Mutational analysis of a nanobody against a DUF4160 domain-containing protein

The target was a DUF4160 domain-containing protein, with the sequence: MPTVLRVGGYRFFFYSMEGNEPSHIHVESGENVAKYWLEPVSLAMNDGFRSHELTKLRMLVIEHKNTFREAWDAHFGS

The starting nanobody, numbered sequentially along its chain, was: EVQLVESGGGLVQAGESLRLSCAASGSILSAYRLGWYRQPPGKQREGVAAIYRRGAKDYAESVKGRFAISKANAKNTVYLQMNSLRPEDTAVYYCKVTDRYSDYWGQGTQVTVSS

Computed backbone of the complex, before any changes:
């Protein structure tokens, strides 16, 4: 599970063997995990985050979208 | 180290159902993600379904509405209910458990769907 970015107590990462899906990023904090699509940014799955955190996380994903897409392409697209 | 054994595969006709099971040698309570992957003939292994620690689920678009993932923590088992099977669902199906440090894979079970 390679880490792409750590910010504000959140870890943004990929699971392995995901390259057949549209580009996305997972985020964890403690025992909570969520998945966001990148094109366009939208919530795909939430396992434990509250709605206020999901709003903050969506904004963080939008802010770092280019970083996450470049990391996705480097990890899965070569 | 967790060992995984898949079962329930076989040969079926299009439109029929199968239920796959994946028995783990240890507790799955601490697993971050449990999932099913498949490798169709001549193609790369692809994700099918995942279930997260608290029960949130995620599906490949091609199987949404037909497949259902579930788990029984007390039995250390993950299931895949496969309904309305199609010839393109033919593949070796693999169970994966992801904990904090590692991925663990089963050896796979063959599912063959004839037209």
């Amino acid at each position: 599970m390679p880490t792409v970015l750590r910010v504000g107590g959140y870890r943004f990462f990929f699971y392995s063997m995901e390259g057949n899906e549209p580009s996305h990023i997972h985020v964890e904090s403690g025992e909570n995990v969520a998945k966001y699509w990148l094109e366009p940014v939208s919530l795909a799955m939430n396992d434990g985050f509250r709605s206020h955190e999901l709003t903050k996380l969506r904004m963080l994903v939008i802010e770092h979208k280019n970083t996450f897409r470049e990391a996705w392409d480097a990890h899965f697209g070569s | 180290e967790v060992q995984l054994v898949e079962s329930g595969g076989g040969l079926v006709q299009a439109g029929e159902s199968l239920r796959l099971s994946c028995a783990a040698s240890g507790s799955i309570l601490s697993a971050y993600r449990l999932g099913w992957y498949r490798q169709p003939p001549g193609k790369q292994r692809e994700g099918v379904a995942a279930i997260y620690r608290r029960g949130a689920k995620d599906y490949a678009e091609s199987v949404k509405g037909r497949f259902a993932i579930s788990k029984a923590n007390a039995k250390n088992t993950v299931y895949l209910q496969m309904n309305s099977l199609r010839p393109e669902d033919t593949a070796v199906y693999y169970c994966k458990v992801t904990d904090r440090y590692s991925d663990y894979w089963g050896q796979g079970t063959q599912v063959t769907v004839s037209s």

All structures and binding outcomes described here were predicted by computation, and none was measured experimentally.

The first trial combined R33N in CDR1 with K96N in CDR3. Binder R33 had packed on target Y15 and formed a salt bridge with target E18, while K96 hydrogen-bonded to target S16. The variant ranked far worse than the starting design and had no reliable pose. Asparagine is short and neutral, so it probably could not replace either long, positive side chain.

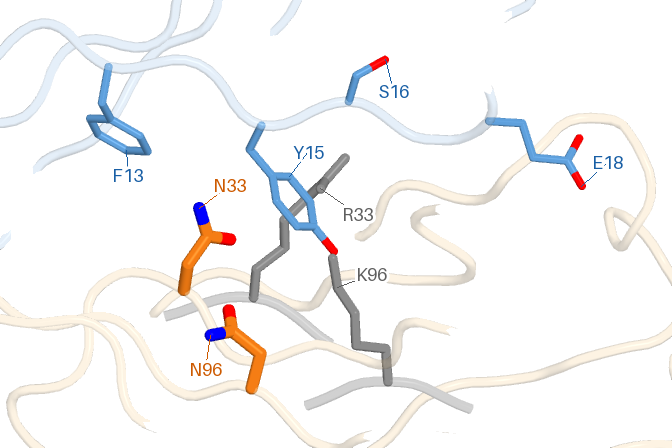
R33N and K96N near target F13, Y15, S16 and E18, with old side chains gray, new ones orange and target residues blue. The close-ups each come from a single predicted structure, whose polar contacts are dashed; the text counts only contacts that most of the models share.

Trial 2 paired Y52I in CDR2 with R100K in CDR3. Binder Y52 had lain against target Y15, H26, V33, M45 and D47 and hydrogen-bonded to H26, whereas R100 only grazed target M1. The modelled interaction became far weaker, with no dependable placement. Losing tyrosine's broad ring and hydroxyl seemed the likelier cause.

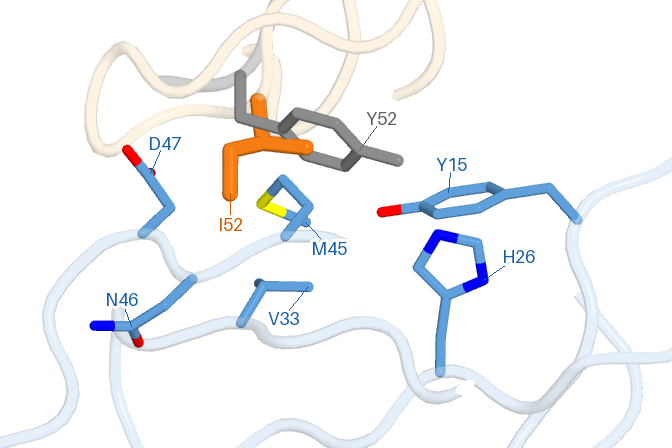
Y52I, laid onto the earlier pose, with target Y15, H26, V33, M45 and D47.

R54V and G55L changed adjacent CDR2 residues in trial 3. Binder R54 had formed a salt bridge with target E31 and hydrogen bonds to target E31, N32 and D47; G55 brushed D47. This design ranked far worse and could not be placed with confidence. Hydrophobic side chains may have suited this acidic patch poorly, or the loop may have needed glycine's flexibility.

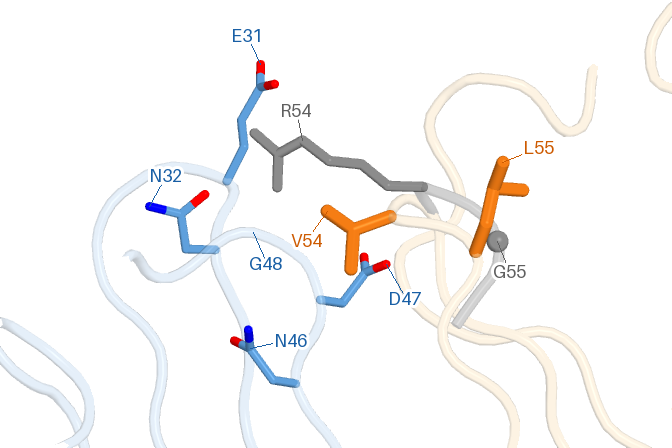
R54V and G55L, laid onto the earlier pose, near target E31, N32 and D47.

Trial 4 introduced A56G in CDR2 and T98D in CDR3. Binder A56 had packed on target M45 and D47, and T98 on target M1 and Y15. The modelled interaction weakened. G56 kept a backbone hydrogen bond to D47 but lost its packing, and D98 retained only Y15. New hydrogen bonds involving backbone atoms appeared elsewhere, but binder framework residues Y37 and R45 left target M17, and Y37 lost its bond to target E18. Reduced packing plausibly outweighed the gains.

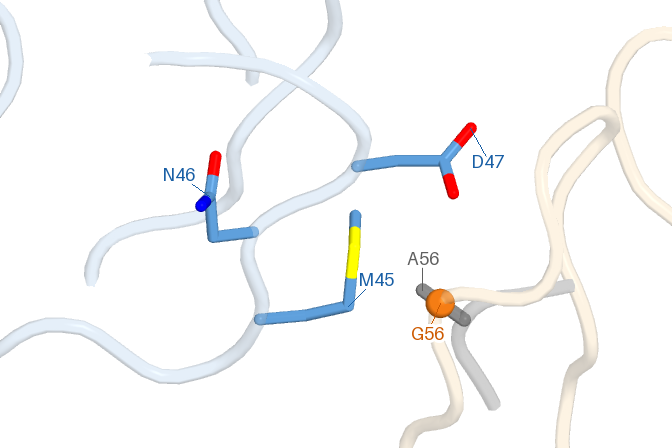
A56G beside target M45, N46 and D47.

In trial 5, R33F replaced the binder arginine that engaged target Y15 and E18, and K57S shortened a CDR2 lysine that scarcely reached target M45. The ranking fell steeply, and no credible pose emerged. Phenylalanine might pack against a tyrosine, but it offers no charge to pair with E18.

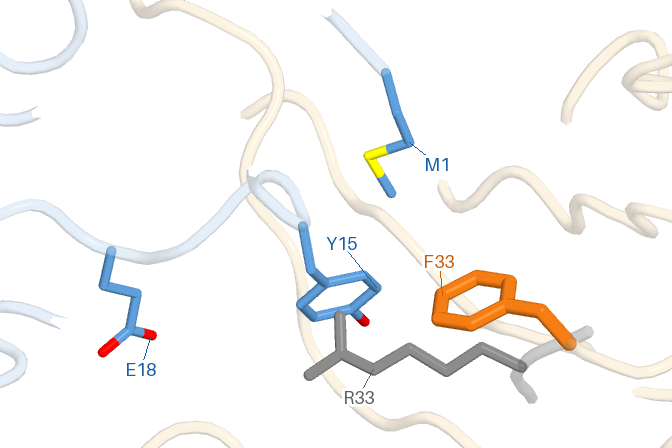
R33F with target M1, Y15 and E18.

Trial 6 combined R33I, again at the partner of target Y15 and E18, with R100K at the fringe near target M1. It ranked worse. The pose shifted: binder I33 packed on target F13 and Y15 without the salt bridge, and K100 made no steady contact. Binder Y32 moved from target M1 to E28, while Y37 exchanged target M17 and E18 for Y15 and S16. Hydrophobic packing apparently could not make up for the lost charge pair.

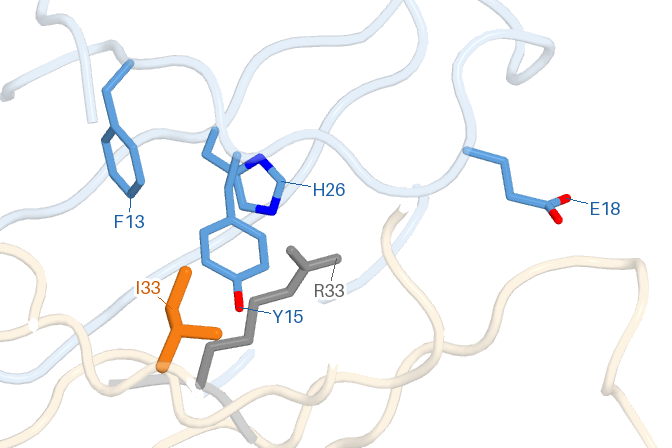
R33I among target F13, Y15, E18 and H26.

Y32R in CDR1 and R54H in CDR2 made up trial 7. Binder Y32 had rested on target M1, and R54 had bonded to target E31, N32 and D47. The modelled interaction grew stronger, and this variant became the working design. Binder R32 formed a salt bridge with target E28. H54 gave up arginine's salt bridge but still packed on E31 and D47 and hydrogen-bonded to D47. Nearby, binder R53 gained packing on E31 and G55 a backbone bond to D47. Both the new charge pair and a closer CDR2 fit could have contributed.

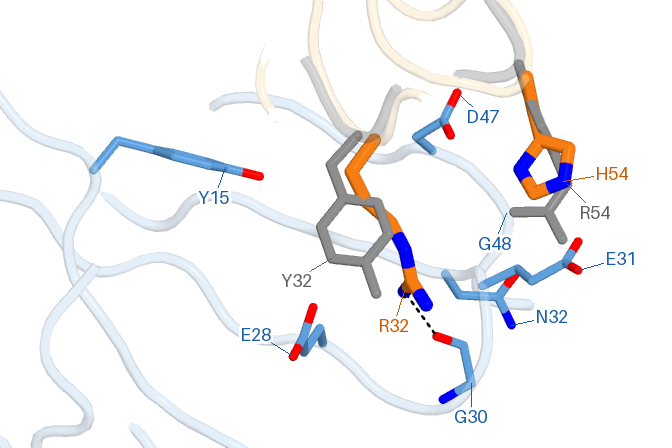
Y32R and R54H with target E28, G30, E31, N32 and D47.

Trial 8 made D58E in CDR2 and D99T in CDR3. Binder D58 had paired with target K35 while lying near the like-charged target E21, and D99 had only skimmed target M1. The variant ranked below the working design. E58 kept the salt bridge and added packing on target K35 and M45, T99 stayed marginal, and binder E46 lost contact with target N20. These small changes did not clearly explain the decline.

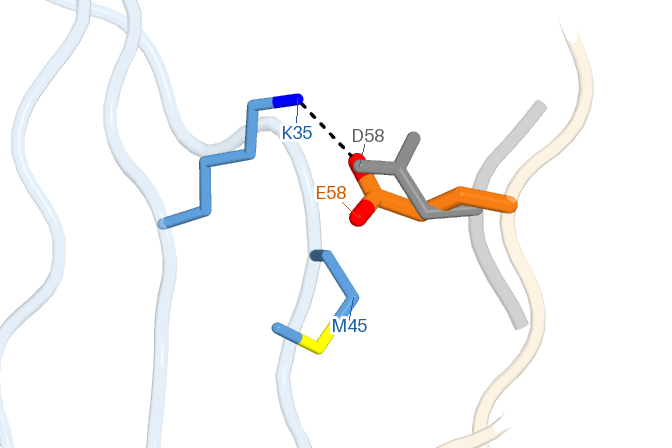
D58E beside target K35 and M45.

In trial 9, R53K altered the CDR2 residue that packed on and formed a salt bridge with target E31, and Y101S removed a CDR3 ring that hardly met target M1. The ranking was essentially unchanged, and neither mutation was kept. K53 preserved both interactions and S101 had no lasting contact, suggesting that either positive residue could serve E31.

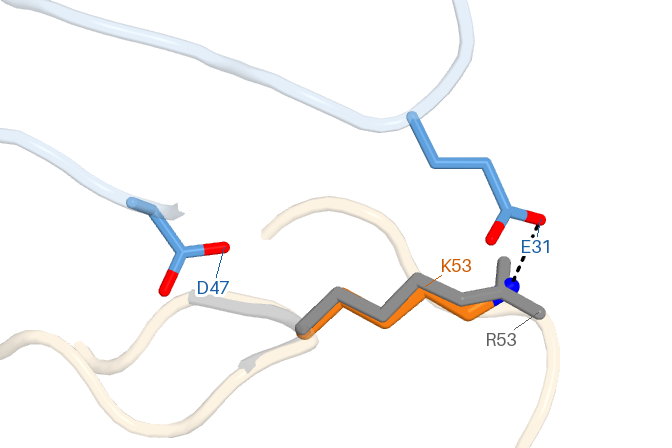
R53K near target E31 and D47.

Trial 10 tested Y52H with G55A. Binder Y52 had hydrogen-bonded to target H26 and covered H26, V33, M45 and D47, while the G55 backbone bonded to D47. The modelled interaction was much weaker, leaving no trustworthy pose. Histidine may have been too small to span this surface, and even a methyl group at 55 may have strained the loop.

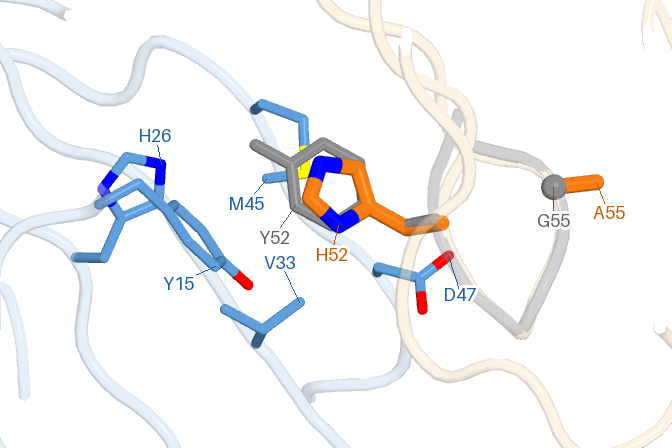
Y52H and G55A with target Y15, H26, V33, M45 and D47.

The CDR3 mutations T98G and Y101F followed in trial 11. Binder T98 had packed on target M1 and Y15, whereas Y101 lay at the edge of M1. The pair ranked far worse and yielded no settled pose. Since serine had been tolerated at 101, glycine at 98 was the likelier cause, removing packing and perhaps loosening the loop.

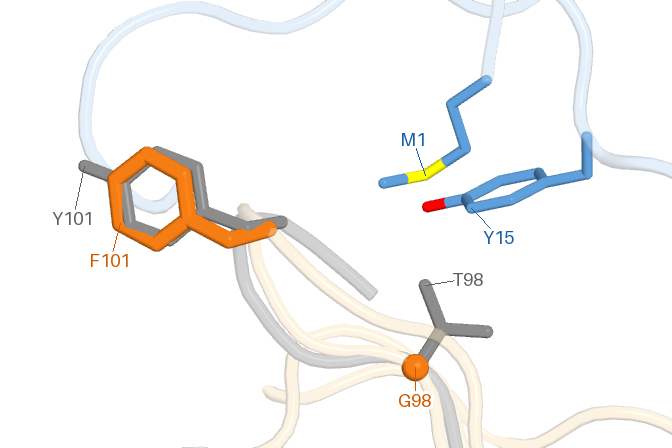
T98G and Y101F, laid onto the earlier pose, near target M1 and Y15.

Trial 12 combined A56G with D103S in CDR3. Binder A56 had packed on target M45 and D47, and D103 had hydrogen-bonded to target S16. A large drop in rank followed, and the complex could not be modelled confidently. The variant presumably lost packing at one end of the interface and a good hydrogen-bond acceptor at the other.

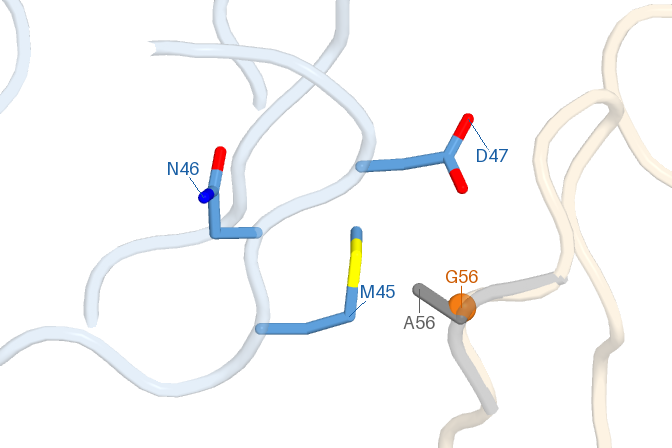
A56G, laid onto the earlier pose, beside target M45, N46 and D47.

In trial 13, G55P replaced the binder glycine whose backbone bonded to target D47, and R100N changed a residue only lightly touching target M1. The modelled interaction weakened sharply, with no convincing pose. Proline lacks an amide hydrogen and restricts the backbone, so it probably disturbed the loop's fit against D47.

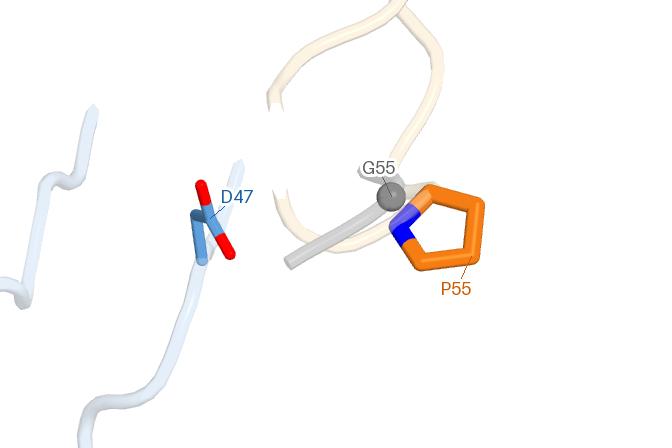
G55P next to target D47.

Trial 14 made R32W and R33Q, at the binder arginines that formed salt bridges with target E28 and E18, respectively. It ranked far below the working design, and its placement was unresolved. Neither replacement is charged, so CDR1 likely lost its hold on both glutamates.

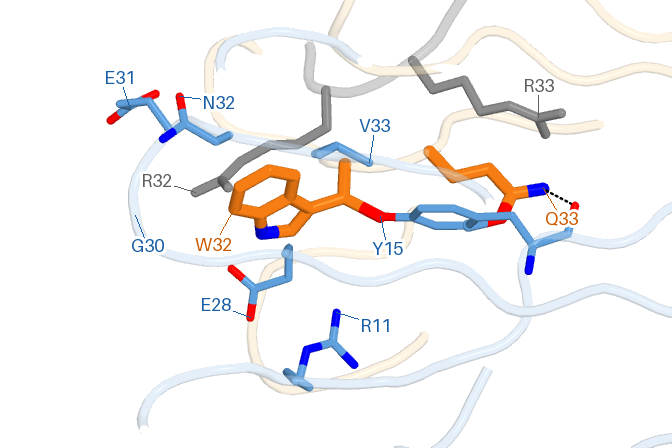
R32W and R33Q with target R11, Y15, E28, G30 and E31.

Trial 15 joined R53K to H54Y. Binder R53 had paired with target E31, while H54 packed on target E31 and D47 and hydrogen-bonded to D47. The modelled interaction stayed about the same, and the working design was retained. K53 kept its salt bridge, and binder R100 gained one with E31. Y54 preserved the packing and backbone bond but not histidine's other bond to D47, suggesting that either ring could fit.

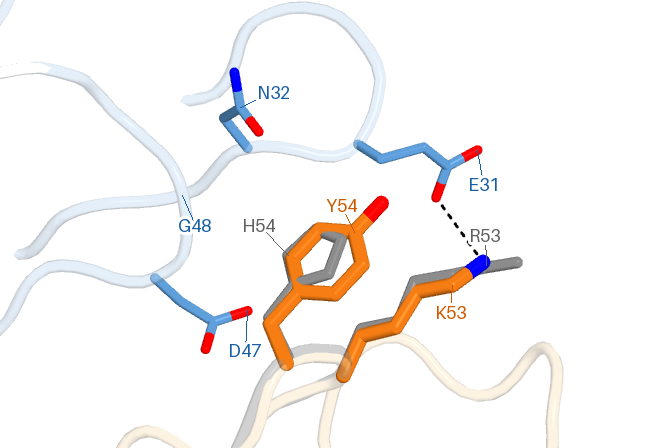
R53K and H54Y near target E31, N32, D47 and G48.

Trial 16 brought together T98S and D103E in CDR3. Binder T98 had packed on target M1 and Y15, and D103 had hydrogen-bonded to target S16. The variant ranked better and became the working design. S98 kept the Y15 contact, while E103 packed on M1 and bonded to both the side chain and backbone of S16. Binder K96 lost its bond to the S16 side chain but kept that to the backbone. Glutamate's longer reach may have helped, although neither mutation was tested alone.

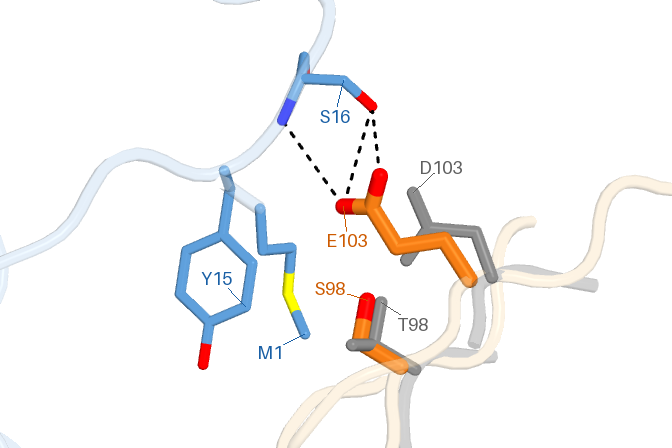
T98S and D103E with target M1, Y15 and S16.

This variant, carrying Y32R, R54H, T98S and D103E, was the best overall, ranking far better than the start with a confidently predicted interface. Its sequence was: EVQLVESGGGLVQAGESLRLSCAASGSILSARRLGWYRQPPGKQREGVAAIYRHGAKDYAESVKGRFAISKANAKNTVYLQMNSLRPEDTAVYYCKVSDRYSEYWGQGTQVTVSS

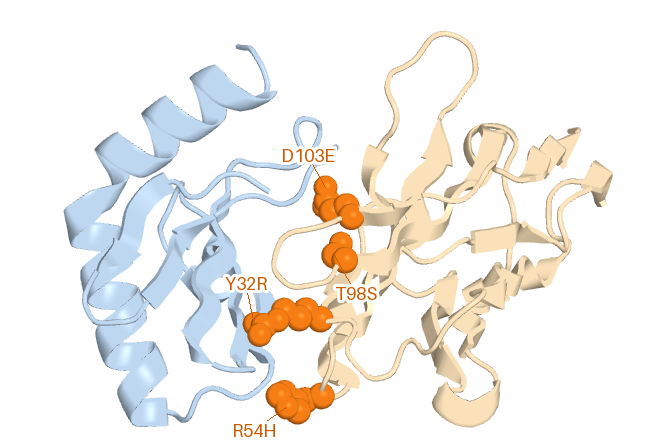
The final complex, with the target pale blue, the binder pale orange and side chains that differ from the start as orange spheres.

Because mutations came in pairs, preferences at individual positions remained inferences. The predictions favored positive binder residues facing the target's glutamates: R32 at E28, R33 at E18, and arginine or lysine at 53 near E31. In CDR2 they favored Y52 over target H26, V33 and M45, histidine or tyrosine at 54, and G55 and A56 bonding through their backbones to target D47, with D58 opposite target K35. In CDR3 they favored a small hydroxyl-bearing residue at 98 against target Y15, with K96 and E103 holding target S16. Binder framework residues Y37 and W105 packed on target M17. The predictions argued against neutral residues at binder position 33, smaller side chains at 52, substitution of G55, and glycine at 56 or 98.